# Side-chain swaps in an antibody Fv against D-ribose pyranase

The target is D-ribose pyranase from Escherichia coli O157:H7.

Target sequence: MKKGTVLNSDISSVISRLGHTDTLVVCDAGLPIPKSTTRIDMALTQGVPSFMQVLGVVTNEMQVEAAIIAEEIKHHNPQLHETLLTHLEQLQKHQGNTIEIRYTTHEQFKQQTAESQAVIRSGECSPYANIILCAGVTF

Starting Fv, with heavy and light chains each numbered sequentially: VH: QITLKESGPTLVKPTQTLTLTCTFSGFSLSEDGVVVSWIRQPPGKALEWLASIWSDGVTNNNPSLKSRLTVTKDTSKNQVVLTMTNMDPVDTATYYCARQLMGGESGDAFDVWGQGTLVTVSS VL: DIQMTQSPSSLSTSVGDRVTITCRASQGRSLDVAWYQQKPGKAPKLLIYATSNLHSGVASRFSGSGSGTDFTFTISSLQPEDVATYFCQQLLLYPYTFGQGTKLEIK

In silico complex, binder last:
Amino acid sequence: MKKGTVLNSDISSVISRLGHTDTLVVCDAGLPIPKSTTRIDMALTQGVPSFMQVLGVVTNEMQVEAAIIAEEIKHHNPQLHETLLTHLEQLQKHQGNTIEIRYTTHEQFKQQTAESQAVIRSGECSPYANIILCAGVTF
Amino acid sequence: QITLKESGPTLVKPTQTLTLTCTFSGFSLSEDGVVVSWIRQPPGKALEWLASIWSDGVTNNNPSLKSRLTVTKDTSKNQVVLTMTNMDPVDTATYYCARQLMGGESGDAFDVWGQGTLVTVSS
Amino acid sequence: DIQMTQSPSSLSTSVGDRVTITCRASQGRSLDVAWYQQKPGKAPKLLIYATSNLHSGVASRFSGSGSGTDFTFTISSLQPEDVATYFCQQLLLYPYTFGQGTKLEIK
């Protein structure tokens, strides 16, 4: 059995292959996923796993230097938005770096997902619960 | 030319309900990313954000006043209405409406303000 | 809530002087900070958005900078028409919050 906490093989495989500036998406249940992009579908049922559960698992193994979030989260999902920013603040303290947070429109967000290494779909049903994580380096 | 103007009573008694109307021109709440907000300023004090209504109908209220505030819109009349219940003398302030345009050349800041209306709460 | 604390609360200086006003946020995040000018009896006017960007039609002597919790507004050479109260504002998290203001006067 693995000693690390990330048990999902598809997530572990993608994270282990990330190069500097590669991106990885964690999304809600409703985000359109481009056919050309690797889909890792974790959704079991409505709300399970949550967006924050999947994000926590991913960021436990991934060095993050930037994150992209749709601006619409600020007003449509303000509680999750604040929770997400708190998570990223704690993550950057743990990593010893600065995580640059970029806001885009939801339409621009969807366009950028086509360039990611994978899109990890959660069961999250609240609106605009999506993030593009930009890989950094540990050295 | 973009303008906003506040209208409503200038004197209200304690416990009464205040209703203010923001009438605007030069833009529409049917346009994506448009927000109209209410902000107040007690005499000689800081500005306080009250509430926002977005073009898609989503509202956000200041949690310190949440149970007292209702914001509605009438897109066809270019109007946004603030209702504030149980007024108290501490609510005496100039009330402004202002526009925010998400993705515009103002970075989500309040780029156009009404002239404001002073509302005095006194017995 | 993110509290915005401005310094100084008032400032008196001479025409042509460099003016610096600071704004400190109670929490360090990726804040968008706006700066407003308010003349007596008038509504606020947007000067700076997204920390450092000059709003359309605003004179180039105005500028903004900062990151984390510390933000700065600067007038490179004070003009007589710049007598006003200046406010910072954060636009990242609800409730949106303003600094308490800095009243600028000419000696």
């Amino acid at each position: 059995m693995k000693k690390g906490t990330v048990l999902n093989s598809d997530i572990s495989s993608v994270i282990s292959r990330l190069g500097h500036t590669d991106t990885l998406v964690v999304c809600d249940a409703g985000l359109p996923i481009p056919k050309s992009t690797t889909r890792i579908d974790m959704a079991l049922t409505q709300g399970v796993p949550s967006f924050m559960q999947v994000l926590g698992v991913v960021t436990n193994e991934m060095q993050v230097e930037a994150a992209i979030i749709a601006e619409e989260i600020k007003h449509h999902n303000p509680q999750l938005h604040e929770t997400l920013l708190t998570h990223l603040e704690q993550l950057q303290k743990h990593q010893g770096n600065t995580i640059e947070i970029r806001y885009t429109t939801h339409e621009q967000f969807k366009q950028q997902t086509a360039e990611s290494q994978a899109v990890i779909r959660s069961g999250e049903c609240s609106p605009y619960a999506n993030i593009i994580l930009c890989a950094g380096v540990t050295f | 030319q973009i303008t906003l103007k506040e209208s409503g009573p200038t004197l209200v008694k304690p416990t009464q309900t205040l209703t203010l109307t923001c009438t605007f021109s030069g833009f529409s709440l049917s346009e994506d990313g448009v927000v109209v907000s209410w902000i107040r300023q007690p005499p000689g004090k800081a500005l306080e954000w009250l509430a926002s209504i977005w073009s898609d109908g989503v509202t956000n209220n200041n949690p310190s006043l949440k149970s007292r505030l209702t914001v509605t819109k009438d897109t066809s009349k270019n109007q946004v209405v603030l209702t504030m219940t149980n007024m108290d003398p501490v609510d005496t302030a100039t009330y402004y409406c202002a526009r925010q345009l998400m993705g515009g050349e103002s970075g989500d800041a309040f780029d156009v303000w009404g002239q404001g209306t002073l509302v005095t709460v006194s017995s | 809530d993110i509290q915005m604390t401005q310094s100084p609360s008032s400032l008196s200086t001479s025409v042509g002087d460099r003016v610096t006003i600071t704004c400190r946020a109670s929490q360090g995040r990726s804040l968008d900070v706006a700066w407003y000018q308010q003349k007596p009896g008038k509504a606020p006017k947007l000067l700076i958005y997204a920390t450092s960007n000059l709003h359309s039609g605003v004179a180039s002597r105005f500028s903004g900078s900062g990151s984390g919790t510390d933000f700065t507004f600067t007038i490179s050479s004070l003009q007589p028409e710049d007598v006003a109260t200046y406010f910072c504002q954060q636009l990242l998290l609800y409730p949106y919050t303003f600094g308490q203001g800095t009243k600028l006067e000419i000696k």

All structures and effects on binding below are computed from a model of the interface, and none is measured.

1. The first round tries heavy W54Y/Q100E/M102F. In CDR-H2, W54 lies against target H75; in CDR-H3, Q100 has no lasting contact and M102 touches target E71. Together the swaps make a slightly better predicted binder, which becomes the reference, the design on which new swaps are made. Heavy Y54 meets target H75 and H76, heavy E100 forms a salt bridge with target K74, and heavy F102 covers target E71 and H75. Charge pairing and aromatic packing may both help, but their shares cannot be separated.

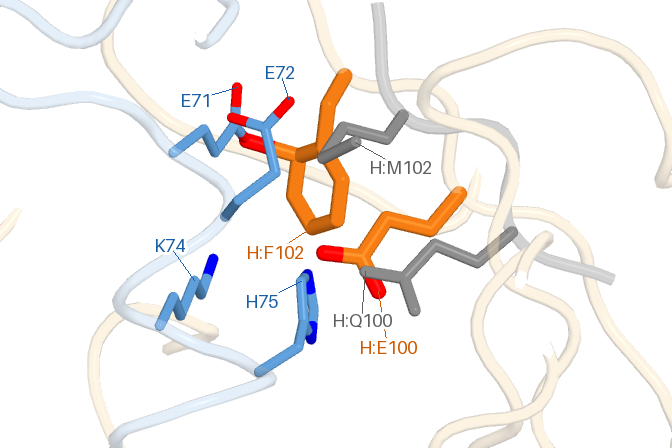
Heavy M102F and Q100E, with old side chains gray and new ones orange, beside target E71, E72, K74 and H75 in blue. The close-ups each come from a single predicted structure, whose polar contacts are dashed; the text goes by what most predictions agree on, which may be fewer bonds.

2. Light S30F replaces a CDR-L1 serine that touches only target I101. The variant is predicted to bind more tightly than the reference and takes its place. The ring keeps I101 and adds target L85, L88, E89 and Q92 along a helix. It probably buries a largely nonpolar patch that serine is too small to cover.

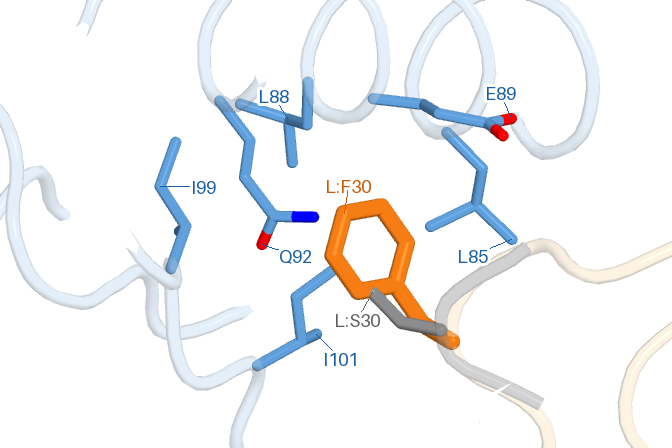
Light S30F with target L85, L88, E89, Q92, I99 and I101.

3. Light F30R puts arginine in place of the ring spanning target L85, L88, E89, Q92 and I101. According to the model, the swap probably impairs recognition, so F30 stays. Arginine lies against I101 and hydrogen-bonds to its backbone but leaves the helix. That polar bond apparently cannot repay the lost packing.

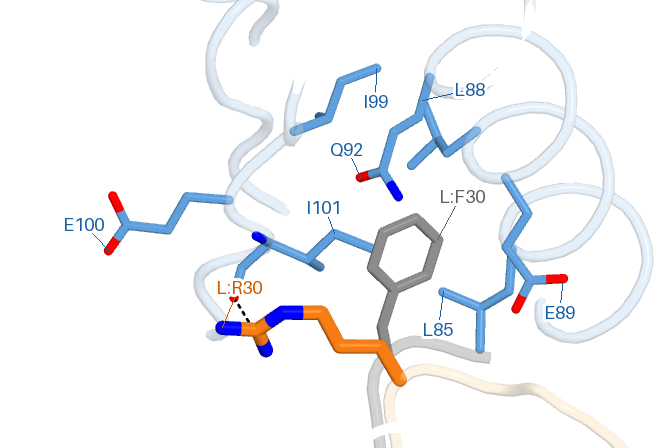
Light F30R with target L85, L88, E89, Q92 and I101.

4. This round combines heavy Y54K with light G28N/L92Q. Heavy Y54 contacts target E72, H75 and H76, hydrogen-bonding to E72; light G28 in CDR-L1 grazes target E89; and light L92 in CDR-L3 rests on target L85 and Y103. The combination loses by a wide margin in predicted binding and is dropped. The model cannot place this variant reliably, so there are no new contacts to interpret and no single swap can be blamed.

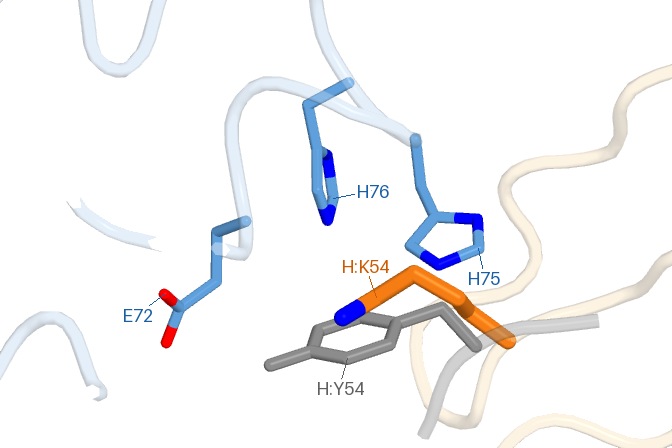
Heavy Y54K with target E72, H75 and H76.

5. Heavy F102M restores methionine where the ring now touches target E71, Y103, T104 and T105. The result is a roughly equivalent predicted binder, and the reference keeps F102. Methionine retains only E71, which suggests that the ring's wider reach is worth little in this version of the loop.

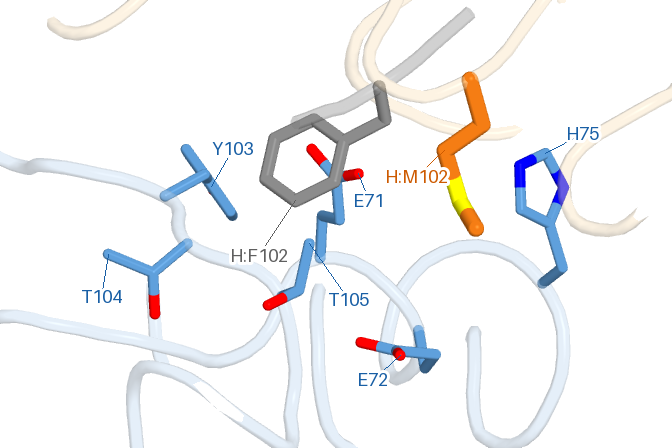
Heavy F102M with target E71, Y103, T104 and T105.

6. Heavy V36I/G104E/E105G alters CDR-H1 and shifts a glutamate one place along CDR-H3. None of the old residues touches the target consistently. The variant is expected to bind more tightly and becomes the reference. Heavy E104 only brushes target Q108, while heavy I36 and G105 find no regular partner, so the contacts do not explain the gain. Moving the glycine may change the shapes open to the loop.

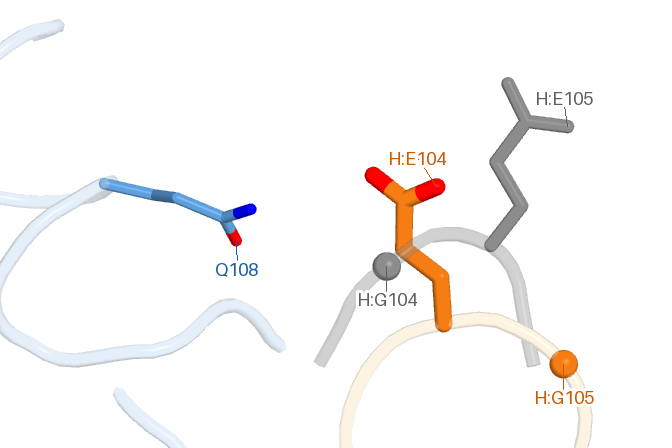
Heavy G104E/E105G with target Q108.

7. Light F30M offers a flexible nonpolar side chain to target L85, L88, E89, Q92 and I101, where the phenylalanine lies. In the model, recognition probably suffers, and the swap is set aside. Methionine loses L85 but keeps the rest, and its backbone hydrogen-bonds to E89. Reaching the patch seems insufficient; a broad, rigid ring may fill it better and give up less freedom in doing so.

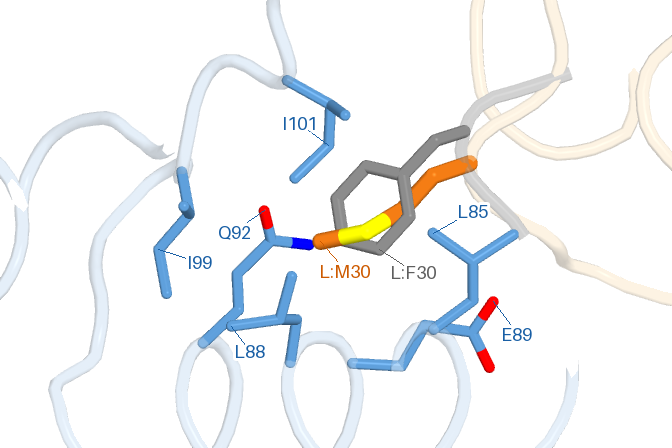
Light F30M with target L85, L88, E89, Q92, I99 and I101.

8. Light L92Q, now alone, replaces the leucine resting on target L85 and Y103. It is a narrow loser in predicted binding, and leucine is retained. Glutamine keeps both neighbours and adds a hydrogen bond to Y103. Stripping water from its amide may cost a little more than that bond returns.

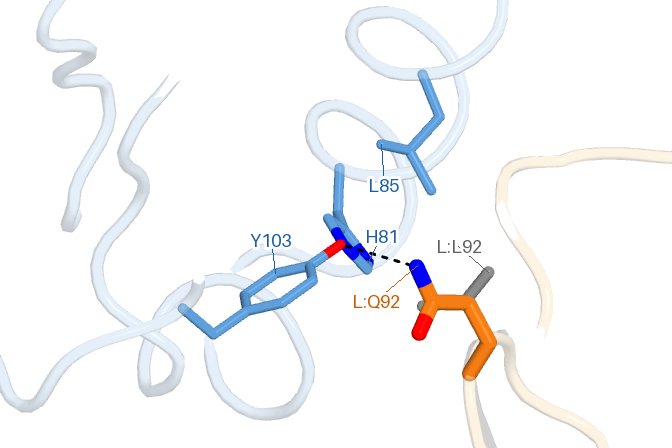
Light L92Q with target H81, L85 and Y103.

9. Heavy N60Q accompanies light R29Y/L92I. Heavy N60 in CDR-H2 hydrogen-bonds to the backbone of target H75, light R29 in CDR-L1 pairs with target E82 and bonds to T86, and light L92 touches target L85 and Y103. The swaps make a poorer predicted binder and are discarded. Heavy Q60 preserves the backbone bond, light Y29 lies on target T86 and E89 with no salt bridge, and light I92 only skims the surface. The lost charge pair or the looser packing could be responsible, but neither is isolated.

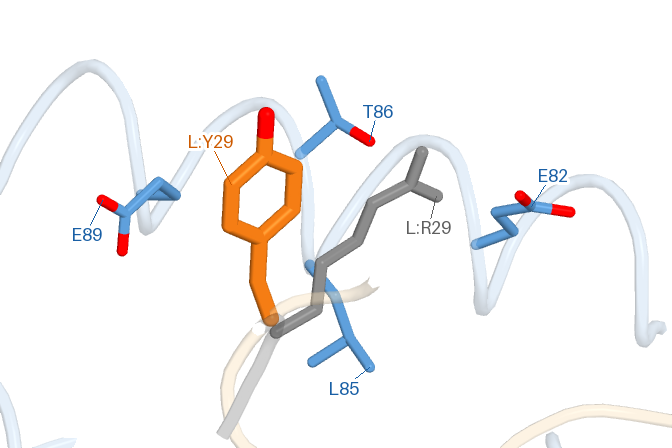
Light R29Y with target E82, L85, T86 and E89.

10. Heavy F102K introduces a positive charge where the ring currently touches only target E71. Computed binding is about as tight as before, and the reference stands. Lysine settles on no partner, not even E71, and the salt bridges to target K74 from heavy E100 and to target E82 from light R29 disappear. A new bond between the backbones of heavy G105 and target Y103 may offset these losses.

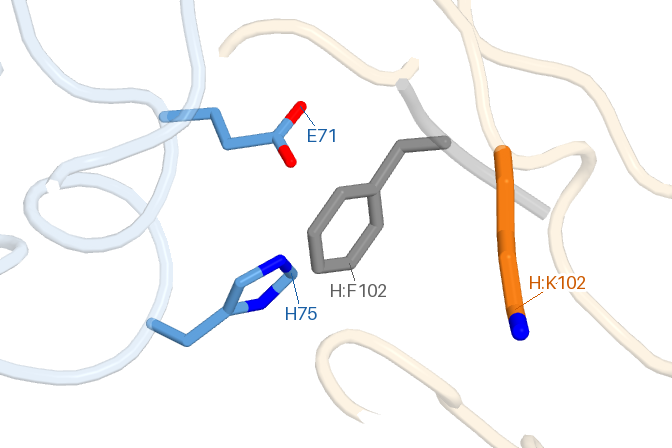
Heavy F102K with target E71 and H75.

11. Heavy F102Y adds a hydroxyl to the same ring beside target E71. The model indicates that recognition is probably much impaired, so phenylalanine remains. Tyrosine touches target E71, T104 and T105, and heavy D32 gains contacts with target T105 and E107. Meanwhile, heavy V35 loses target H75, and heavy Y54 and D56 lose their packing against target H76. Since methionine and lysine have been tolerated, the likely trouble is a longer rigid group that shifts the binder off the histidines.

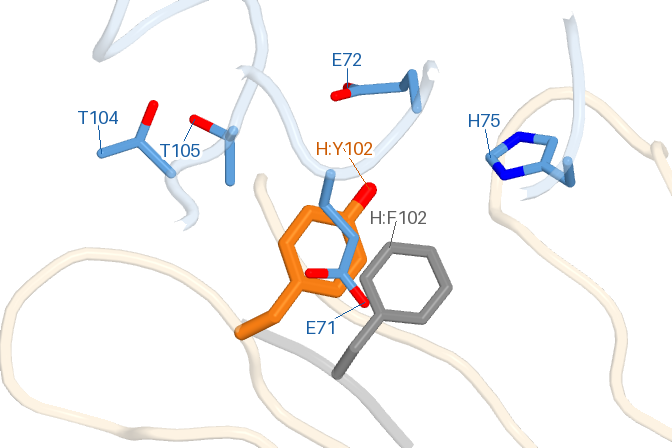
Heavy F102Y with target E71, E72, H75, T104 and T105.

12. Heavy D108S replaces a CDR-H3 aspartate that forms a salt bridge with target K74 and sits near the like charge of target E71. The swap is a winner for predicted binding and enters the reference. Serine makes only glancing contact with K74. Relief of repulsion probably outweighs the lost bridge, especially as heavy E100 already offers that lysine a partner.

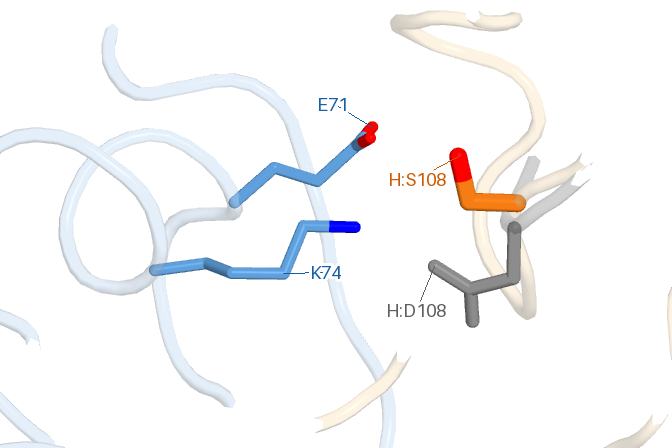
Heavy D108S with target E71 and K74.

13. Heavy G103Y replaces a CDR-H3 glycine whose backbone hydrogen-bonds to target E71. Relative to the reference it makes a better predicted binder, and it is carried forward. The tyrosine itself has no persistent target contact, but heavy F102 gains packing against target Y103 and T104, and heavy E104 against target T104. The benefit appears indirect, perhaps because a less flexible loop holds these neighbours against the target's strand.

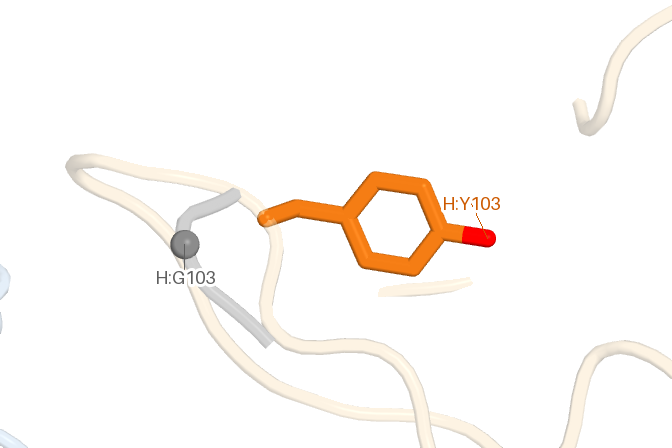
Heavy G103Y, with the old binder laid onto the new pose and no target residue near enough to draw.

14. Heavy Y54W/S108D is combined with light D32Q. Heavy Y54 rests on target H75 and H76, heavy S108 now hydrogen-bonds to target K74, and light D32 in CDR-L1 has no regular contact. The variant is predicted to bind far less tightly and is not kept. Heavy W54 adds target E72, light Q32 stays unengaged, and heavy D108 regains the bridge to target K74. Heavy D108 and E100 both lie near target E71, so renewed repulsion plausibly contributes.

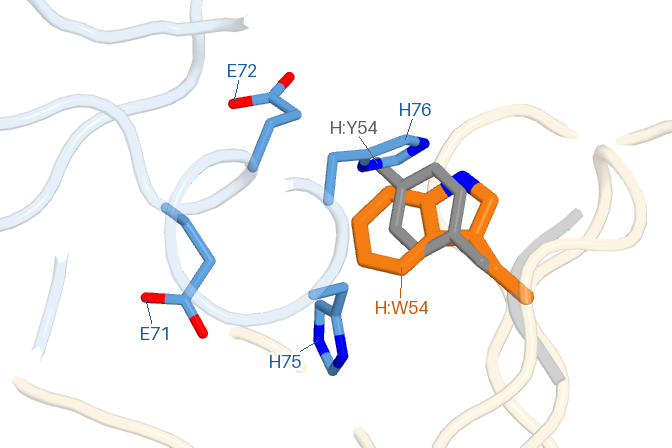
Heavy Y54W, from the combined variant, with target E71, E72, H75 and H76.

15. Heavy Y54W alone enlarges the ring lying on target H75 and H76. By the model's estimate it probably weakens recognition, and tyrosine stays. Tryptophan adds target E71 and E72 and a hydrogen bond to H75, but heavy V35, heavy D56 and light L93 lose packing against target H75, H76 and H81, respectively. The larger ring seems to gain contacts at the expense of the surrounding fit.

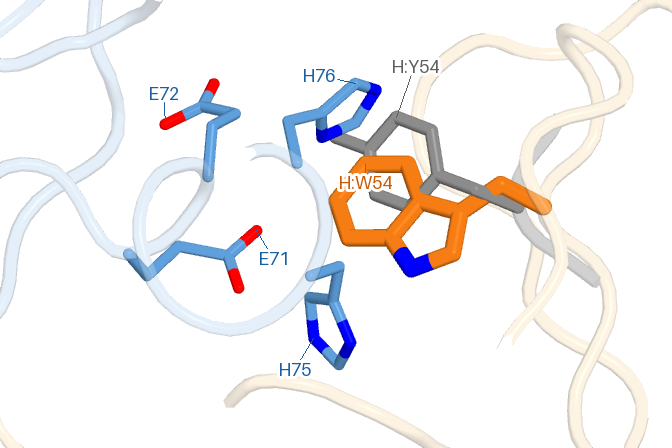
Heavy Y54W as a single swap, with target E71, E72, H75 and H76.

16. Heavy S108E joins light L91E/L92N in CDR-L3. Heavy S108 and the backbone of light L91 both hydrogen-bond to target K74, while light L92 contacts target H81, L85 and Y103. In predicted binding the set loses heavily, leaving the reference unchanged. No trustworthy arrangement of the complex emerges. Extra acid near target E71 and the removal of both leucines are possible causes, though only as conjecture.

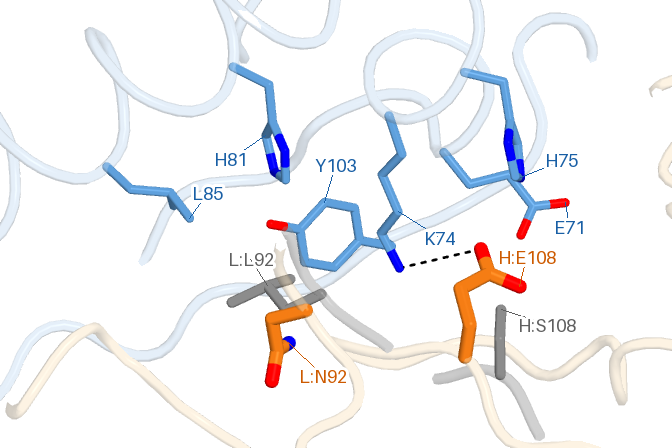
Heavy S108E and light L92N with target E71, K74, H75, H81, L85 and Y103.

17. Heavy F102M returns in the remodelled CDR-H3, where the ring touches target E71, Y103, T104 and T105. It makes a poorer predicted binder, and F102 is kept. Methionine holds target E71 and Y103 only, and heavy E104 loses both its packing against target T104 and its bond to the T105 backbone. The ring may now support neighbouring contacts that did not exist in round 5, where the same swap is neutral.

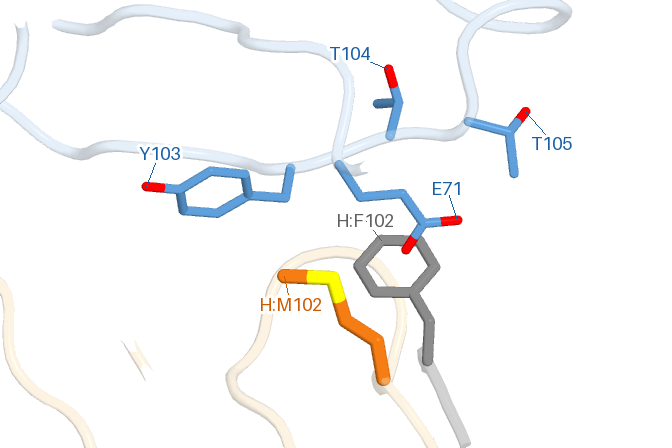
Heavy F102M with target E71, Y103, T104 and T105.

The best design is the reference from round 13, predicted to bind far better than the starting Fv and with a confidently modelled interface. It carries heavy V36I/W54Y/Q100E/M102F/G103Y/G104E/E105G/D108S and light S30F.

Final Fv: VH: QITLKESGPTLVKPTQTLTLTCTFSGFSLSEDGVVISWIRQPPGKALEWLASIYSDGVTNNNPSLKSRLTVTKDTSKNQVVLTMTNMDPVDTATYYCARELFYEGSGSAFDVWGQGTLVTVSS VL: DIQMTQSPSSLSTSVGDRVTITCRASQGRFLDVAWYQQKPGKAPKLLIYATSNLHSGVASRFSGSGSGTDFTFTISSLQPEDVATYFCQQLLLYPYTFGQGTKLEIK

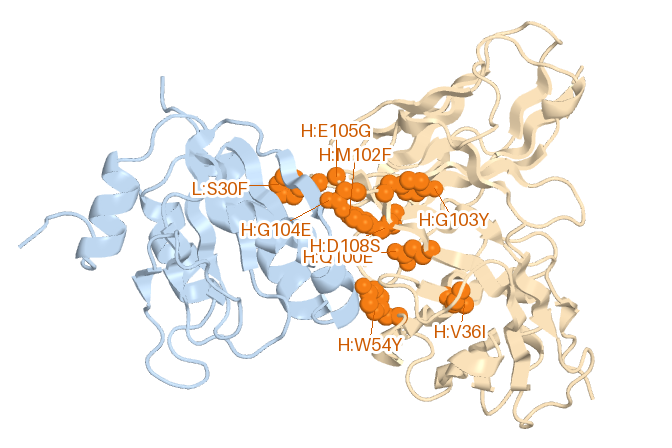
The whole final complex, with the target pale blue, the binder pale orange and side chains that differ from the start as orange spheres.

Against this target, the predictions favor nonpolar cover for the helix running from H81 to Q92. Phenylalanine at light 30, reaching across to target I99 and I101, outperforms serine, arginine and methionine. Leucines at light 92 and 93 cover target H81 and L85, with glutamine slightly less suitable at 92. Light R29 supplies a positive charge for the helix's glutamates.

Around target H75 and H76, the preferred ring at heavy 54 is tyrosine, accompanied by hydrogen bonds from heavy D56, heavy N60 and light Y94. Target K74 is best served by one acid, heavy E100, and neutral hydrogen-bond partners: heavy S108, light Y96 and the light L91 backbone. Along target Y103 to T105, the predictions favor phenylalanine at heavy 102, with heavy E104 and G105 bonding to the target backbone and heavy Y103 apparently helping indirectly.

The choices to avoid are an acid at heavy 108 beside target E71, tyrosine at heavy 102, tryptophan at heavy 54 and loss of the ring at light 30. In these models, an added hydrogen bond or salt bridge is a poor trade when it costs nonpolar packing or brings like charges together.